Client: The target is interleukin-1 beta from the brushtail possum, Trichosurus vulpecula: IYESDSSFRLVSSQDCTIQDINQKCLALSKASELRALHLNGRNISQQVIFSMKYLLGDIGSQKTHVVLCIKKNNLYLSCVRRGEKPILQLEQIANFPSINVEKRFIFNKVEINNTTEFESAEYPNWYISTSQMDEQPVFLGNIRGGKDITDFILADF

The starting binder is this nanobody: EVQLVESGGGVVQPGGSLRLSCAASGFTLSKNFMYWYRQAAGIERELIASILTNGDTSYVDSVKGRFTISRDNSENTMYLQMNSLRAEDTGLYYCAKPDTLGIGIGAGGSDDFYVWGQGTLVTVSS

Backbone model:
């Protein structure tokens, strides 16, 4: 009997916060859009806590594969095509599967010099990005080293 | 075909109440983020309330405590109960959903990715 292997399986998770290298925190707007903004000690509790879910699936890969979940809301970062380009979206999923994780939820986590980039596994060369301007949506962008920010700092719990 | 049809608008005095309905077809309402927006003359549409797939709700400050978003999944219909209406609540009210199952967070102006109804007019005047 031929049995197909699952491509990606959840093996562990870590709660964390994520800030861009300009120290903008990530928070949800009233429309449940993820935005990057400066928060201080009085309102730092508005920043979302992620459950970063680590996956096993690619034998021989040097990349770390993760799923990003906004823990309180069960909102999952997802890369999908809309028209000619991929976009970043949030999906609310109560019972996220631990096997056969769909590629739209998978990011390649790359660490360089204490900063982290998140590349879409579905759409190579597209990265989680923030604007230089405050209170703008987090988005999926395909330009590294430009004016948009693709480098993040994680704080584990 | 995916469609959203608003109803229940009308003319009401300040302090009055209205209940708007958003009938959905071509998709399952409870599996989508759903929104109420309004548009006053000469102004861009503004978000007023949201309901997520798990039932969590959110409101802008100007309507919080006065408006209540809800849904009836068996009728595939969303509602907006509007109480203590004010003149500034006058406008065209739209329901909306993302054109995918999630909400796009990387587009400038997330309403570019929504499916919209035709709107229902609410007029608050004496």
């Amino acid at each position: 009997i031929y049995e197909s292997d699952s491509s990606f399986r959840l093996v562990s998770s870590q709660d964390c916060t994520i800030q861009d290298i300009n120290q903008k925190c990530l928070a949800l707007s009233k429309a449940s859009e993820l935005r990057a903004l400066h928060l201080n000690g009085r309102n730092i509790s508005q920043q979302v806590i992620f459950s970063m879910k680590y996956l096993l699936g690619d034998i021989g890969s040097q990349k770390t594969h993760v799923v990003l979940c906004i823990k309180k809301n069960n909102l999952y970062l997802s890369c999908v095509r809309r028209g000619e380009k991929p976009i970043l979206q949030l999906e609310q999923i109560a019972n996220f599967p631990s096997i056969n994780v769909e590629k739209r939820f998978i990011f390649n986590k790359v660490e360089i010099n204490n900063t982290t980039e998140f590349e879409s596994a579905e759409y190579p060369n597209w990265y989680i990005s923030t604007s230089q301007m405050d209170e703008q949506p987090v988005f999926l962008g395909n330009i590294r080293g430009g004016k948009d920010i693709t480098d993040f700092i994680l704080a584990d719990f | 075909e995916v469609q959203l049809v608003e109803s229940g608008g009308g003319v009401v005095q300040p302090g009055g109440s209205l209940r708007l309905s958003c009938a959905a077809s071509g998709f399952t309402l409870s599996k989508n983020f759903m929104y109420w927006y309004r548009q006053a003359a000469g102004i861009e549409r503004e978000l007023i309330a949201s309901i997520l797939t798990n039932g969590d709700t959110s409101y802008v400050d100007s309507v919080k405590g006065r408006f209540t978003i809800s849904r009836d999944n068996s009728e595939n219909t969303m509602y907006l109960q509007m109480n203590s209406l004010r003149a500034e609540d006058t406008g065209l009210y739209y329901c909306a959903k993302p054109d995918t199952l999630g909400i796009g967070i990387g587009a400038g102006g997330s309403d570019d990715f929504y499916v919209w109804g035709q709107g229902t007019l609410v007029t608050v005047s004496s």

Where does it sit?

Consultant: On a patch of target strands and loops. Numbering each chain sequentially, without an antibody scheme, CDR1 and CDR2 meet target Lys30, Ala31 and Gln92, while CDR3 pairs its backbone with target Leu88 and Leu90 and reaches Arg82. All structures and effects of replacements here are computed predictions, not measurements.

Client: Is Ile103→Asp bad news for binding?

Consultant: Yes, predicted binding suffers badly. In CDR3, Ile103 makes a backbone hydrogen bond with target Leu90; with aspartate, the nanobody cannot be placed reliably. Burying a charge beside that pairing is probably costly. The starting design remains our reference, the best so far.

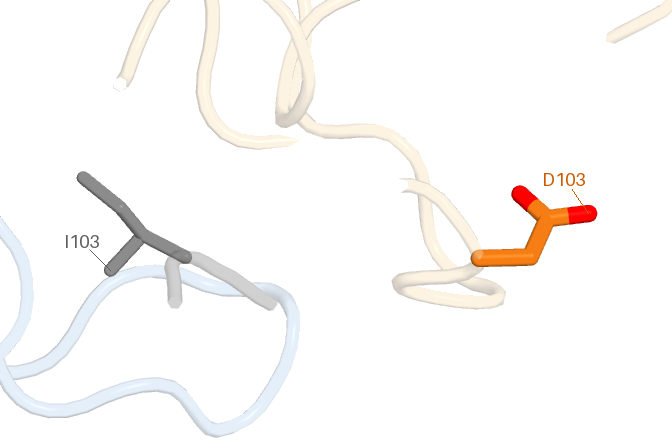
Ile103→Asp, old binder overlaid on the new pose, with the old side chain gray, the new orange, and no target residue (otherwise blue) near enough to draw. Throughout, dashed lines are the polar contacts of just the one model drawn; some don't hold up in repeat predictions, and the text doesn't count them.

Client: What verdict would you give Ser110→Asp?

Consultant: Neutral; predicted binding is flat. Either residue at this CDR3 position only grazes target Glu33. The pose shifts and binder Thr100 picks up target Arg82, without net benefit.

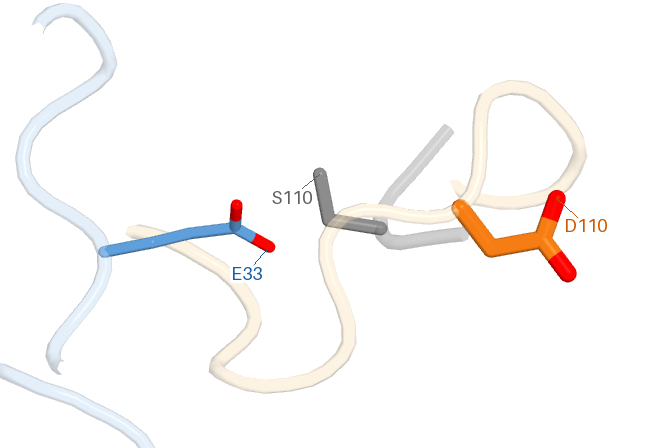
Ser110→Asp beside target Glu33.

Client: Does Thr100→Gln cost us anything?

Consultant: Yes, some predicted binding is lost. Threonine in CDR3 hydrogen-bonds to target Gln89, whereas the longer glutamine merely brushes that area. New backbone bonds from binder residues 106 to 108 to target Glu33 apparently cannot compensate.

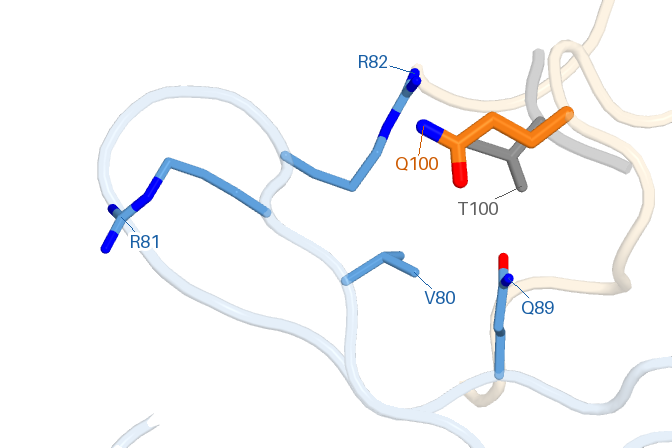
Thr100→Gln with target Val80, Arg81, Arg82 and Gln89.

Client: Would Phe113→Gln be worth keeping?

Consultant: No, modelled binding declines. Both side chains rest against target Arg82 from CDR3, but an aromatic ring probably suits arginine's flat charged group better. Binder Ser50 also loses its hydrogen bond to target Lys30.

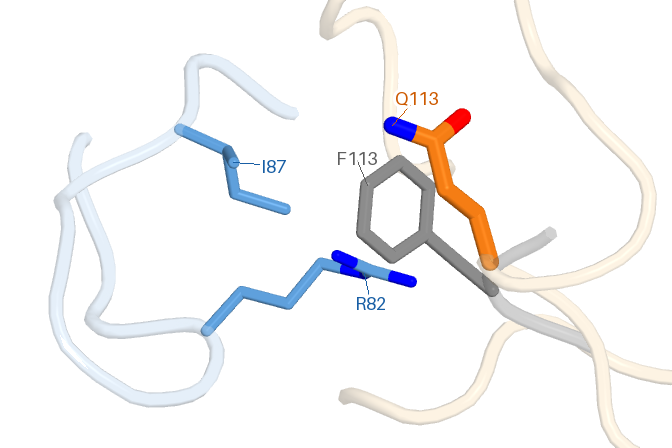
Phe113→Gln with target Arg82 and Ile87.

Client: Real talk, is Thr100→His bad news?

Consultant: Yes, binding is expected to suffer. Histidine trades the hydrogen bond with target Gln89 for one with Arg82, and lies against Arg82 and Ile87. The pose shifts and binder Phe113 leaves that arginine, which may outweigh the gains.

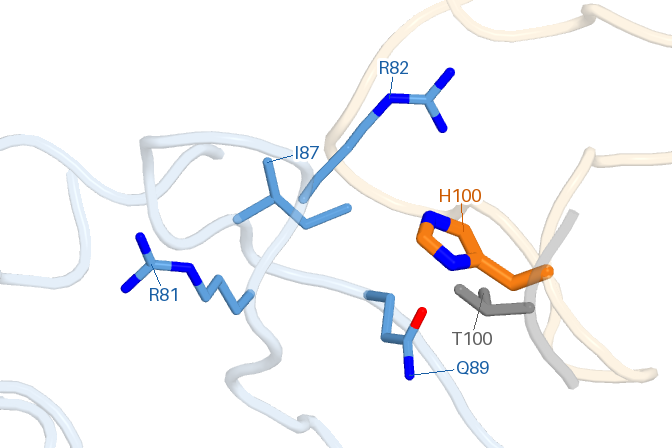
Thr100→His with target Arg81, Arg82, Ile87 and Gln89.

Client: Your verdict on Leu52→Asn?

Consultant: Strongly unfavourable; predicted binding plunges. Leucine in CDR2 nestles against target Ser32 and Gln92, while asparagine yields no dependable pose. They are similar in size, so nonpolar packing seems to matter.

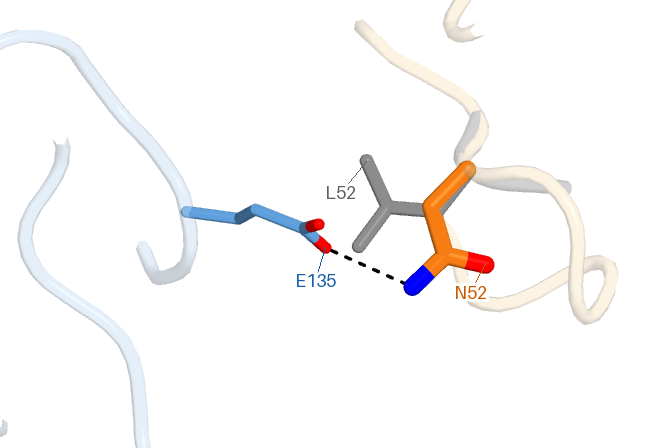
Leu52→Asn, old binder overlaid on the new pose, with target Glu135.

Client: Does Ser58→Glu cost us any binding?

Consultant: No, it gains predicted binding. Serine in CDR2 hydrogen-bonds to the backbone of target Lys30; glutamate reaches that lysine's positive charge, forming a salt bridge that plausibly explains the gain. Binder Tyr114 also bonds to target Glu33. This variant becomes the reference.

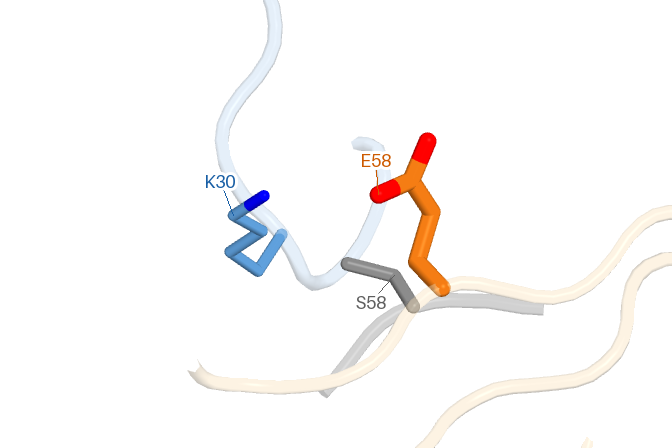
Ser58→Glu beside target Lys30.

Client: If we adopted Gly109→Arg, would it be worth keeping?

Consultant: Not especially; computed binding barely changes. Glycine in CDR3 skims target Glu33, while arginine leans on it but nears the similarly charged target Arg82. The pose shifts, and gains and losses seem to cancel.

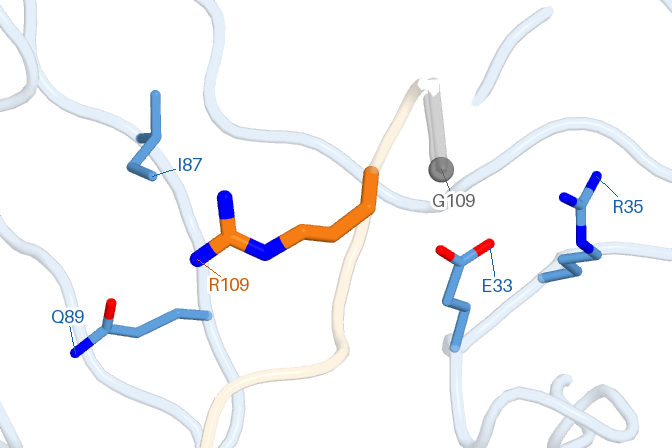
Gly109→Arg with target Glu33, Arg35, Ile87 and Gln89.

Client: With Glu58 in the binder, is Ile103→Asp bad news?

Consultant: Yes, predicted binding suffers severely. In this reference, isoleucine touches target Ser32 and pairs with Leu90. Aspartate leaves no credible pose, so the improved CDR2 does not rescue it.

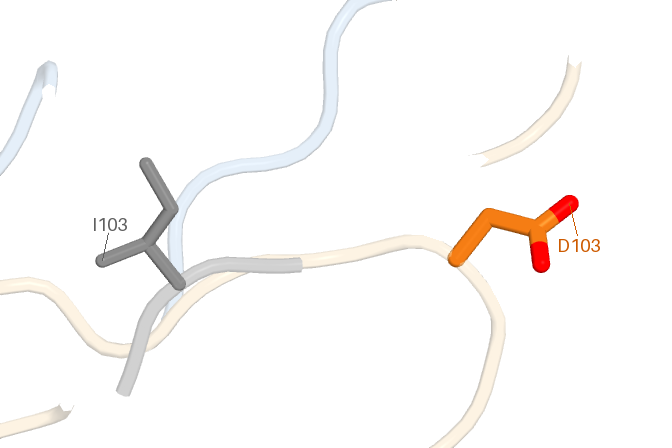
Ile103→Asp, old binder overlaid on the new pose, with no target residue in range.

Client: How would you judge Ile105→Leu?

Consultant: Favourably; predicted binding goes up. This CDR3 residue keeps its backbone bond to target Leu88 and its packing against Leu88 and Leu90, while exchanging Leu34 and Val138 for Glu33. Binder Ser110 also bonds to target Glu33. Branching farther from the backbone may fit this largely nonpolar patch better. This is the new reference.

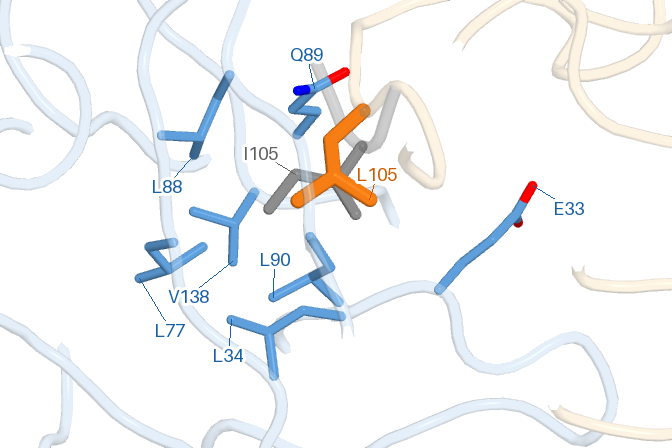
Ile105→Leu with target Glu33, Leu34, Leu88, Leu90 and Val138.

Client: Is there a cost to Ile103→Phe?

Consultant: Yes, modelled binding drops. Phenylalanine retains the backbone bond and spreads from target Ser32 onto Glu33 and Leu90, but binder Ser110 loses its bond to that glutamate. The ring may be too bulky; more contact need not mean a better fit.

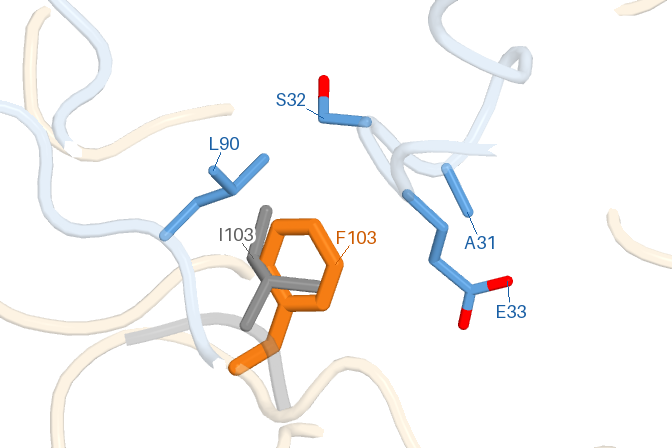
Ile103→Phe with target Ala31, Ser32, Glu33 and Leu90.

Client: Would Ile103→Asp be worth keeping alongside binder Leu105?

Consultant: No, predicted binding declines steeply. Isoleucine's contacts with target Ser32 and Leu90 again give way to an uncertain placement, suggesting the position itself rejects aspartate.

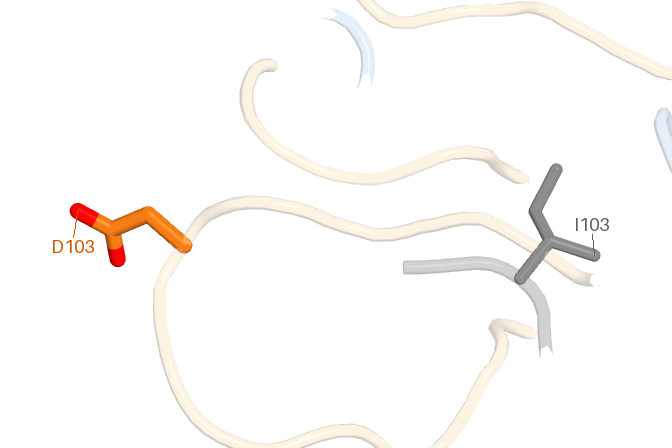
Ile103→Asp, old binder overlaid on the new pose, with no target residue close enough to show.

Client: Is Ile103→Met bad news?

Consultant: Probably; binding seems to suffer in the prediction. The backbone bond to target Leu90 survives, but packing moves from Ser32 to Glu33, and binder Ser110 loses its hydrogen bond there. Flexible methionine may brace the loop less well.

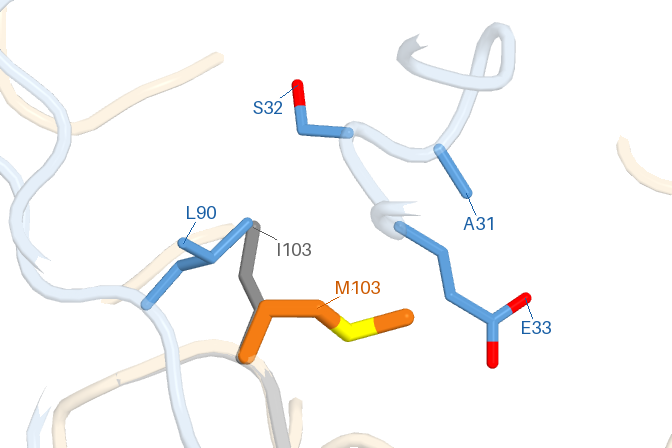
Ile103→Met with target Ala31, Ser32, Glu33 and Leu90.

Client: What is the verdict on Asn54→His?

Consultant: Neutral; computed binding is level. This CDR2 position keeps its backbone bond and packing with target Gln92, and histidine adds Ile93 and Ala94. Losses elsewhere, including binder Leu105's contact with target Leu90, may offset that.

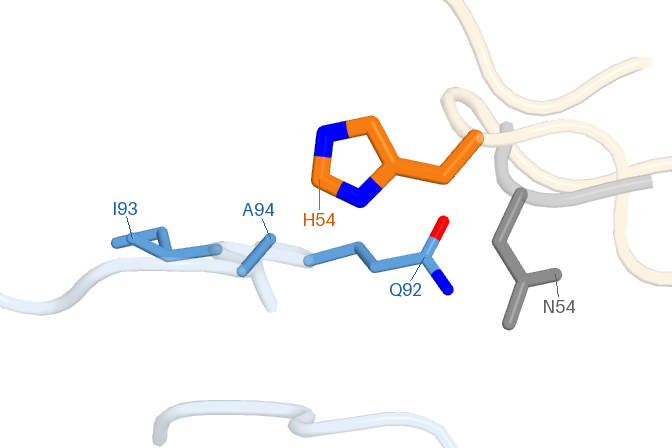
Asn54→His with target Gln92, Ile93 and Ala94.

Client: Do we lose anything with Asp56→Ser?

Consultant: No, there is a slight predicted gain. Aspartate in CDR2 has no consistent partner, whereas serine hydrogen-bonds to target Asn73. Binder Leu52 and Asn54 also engage that asparagine, perhaps because a small neutral neighbour lets the loop settle closer. This becomes the reference.

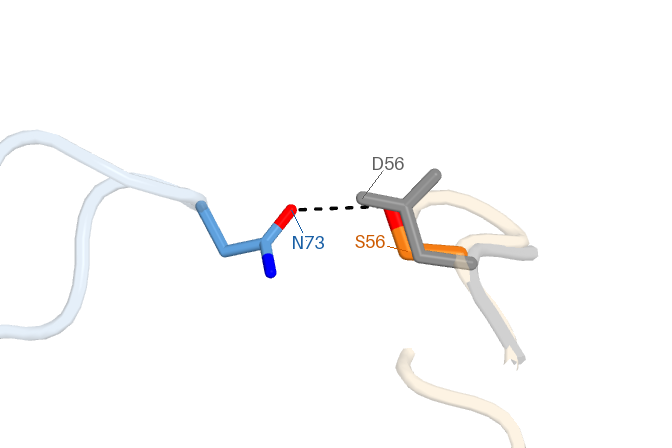
Asp56→Ser beside target Asn73.

Client: Would Ile103→Leu be worth adopting?

Consultant: No, expected binding declines. Leucine leaves target Ser32 for Gln89, Leu90 and Glu91, and loses the backbone bond to Leu90. Binder Leu105's backbone bond to target Leu88 goes too. Isoleucine's branching near the backbone favours extended strands and may support this pairing.

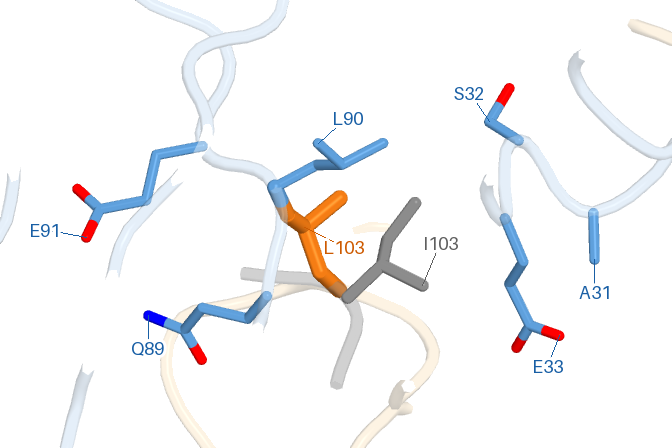
Ile103→Leu with target Ser32, Gln89, Leu90 and Glu91.

Client: With Ser56 in the binder, is Leu52→Asn bad news?

Consultant: Yes, predicted binding suffers heavily. Leucine now sits against target Asn73 and Gln92, and asparagine again gives no trustworthy pose. Even polar target residues can apparently favour a nonpolar partner.

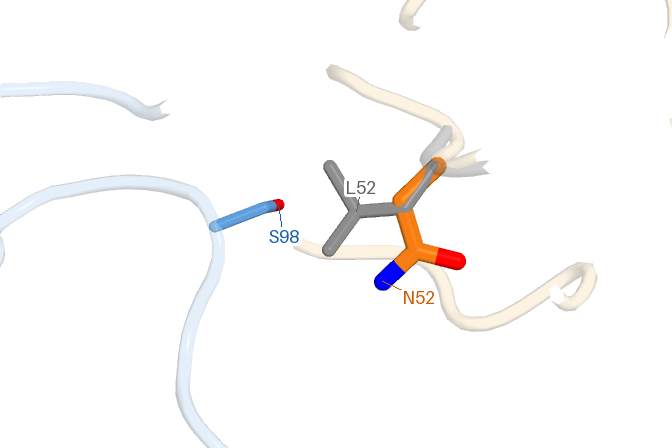
Leu52→Asn, old binder overlaid on the new pose, with target Ser98.

Client: What verdict does Leu105→Ala get?

Consultant: Unfavourable; modelled binding goes down. Alanine preserves the backbone bond to target Leu88 but loses the packing against Glu33 and Leu88, suggesting that side-chain bulk matters too.

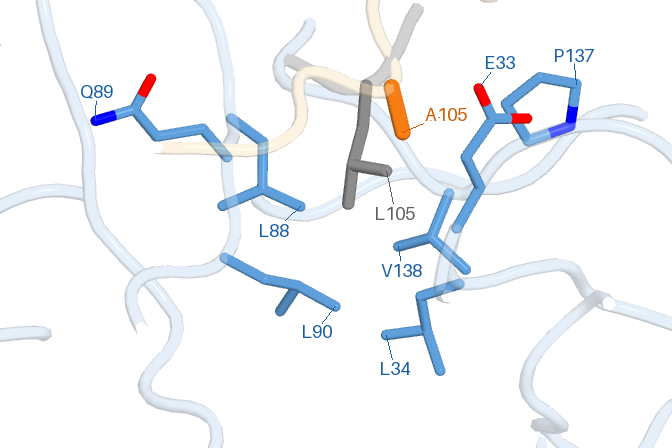
Leu105→Ala with target Glu33, Leu34, Leu88 and Leu90.

Client: Does Gly104→Pro cost us anything?

Consultant: No, predicted binding rises, and this becomes the reference. Both residues only graze target Ile87, Leu88 and Gln89, so their own contacts don't explain it. Proline may stiffen CDR3 in a useful shape; neighbouring Leu105 gains packing against target Leu34 and Gln89.

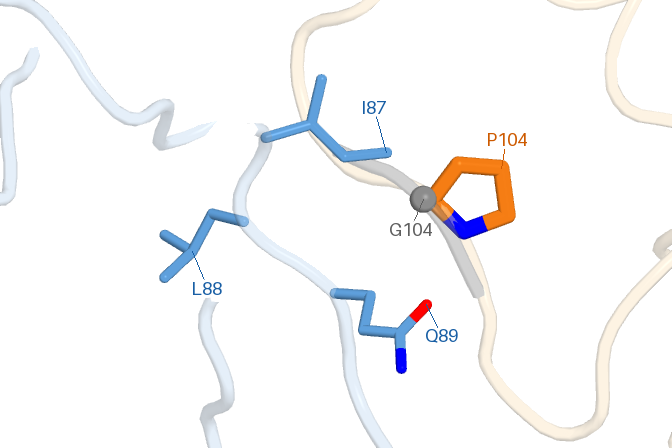
Gly104→Pro with target Ile87, Leu88 and Gln89.

Client: Which design comes out best overall?

Consultant: The one carrying Asp56→Ser + Ser58→Glu + Gly104→Pro + Ile105→Leu, predicted to bind far better than the start: EVQLVESGGGVVQPGGSLRLSCAASGFTLSKNFMYWYRQAAGIERELIASILTNGSTEYVDSVKGRFTISRDNSENTMYLQMNSLRAEDTGLYYCAKPDTLGIPLGAGGSDDFYVWGQGTLVTVSS

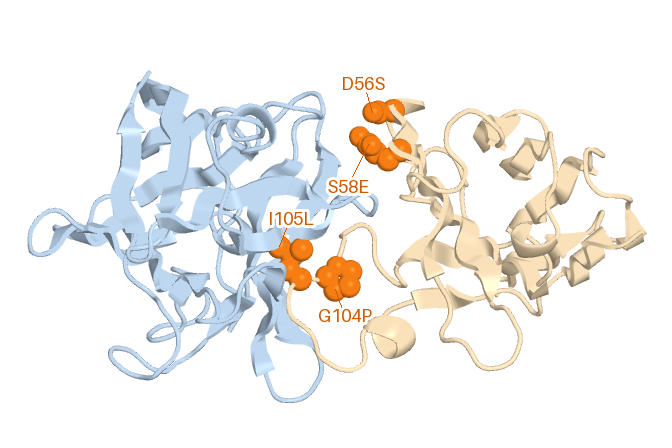
The final complex, target pale blue and binder pale orange, with side chains that differ from the start as orange spheres.

Client: So what does this target want from a binder?

Consultant: The predictions favour a CDR3 whose backbone pairs with target Leu88 and Leu90, with isoleucine at 103, rigid proline at 104 and space-filling leucine at 105. Nearby, they prefer compact Thr100, and aromatic Phe113 against target Arg82, which also forms a salt bridge with binder Asp99.

In CDR2, they favour nonpolar Leu52 against target Asn73 and Gln92, acidic Glu58 bridging target Lys30 and Lys72, and, more mildly, small polar Ser56. Binder Phe33, Thr53 and Asn54 also meet target Gln92, while binder Tyr35 holds target Ala31.

Above all, they argue against aspartate at binder position 103 and asparagine at 52. Even other nonpolar residues tried at 103 look poorer, as do alanine at 105, glutamine at 113 and the larger side chains tried at 100.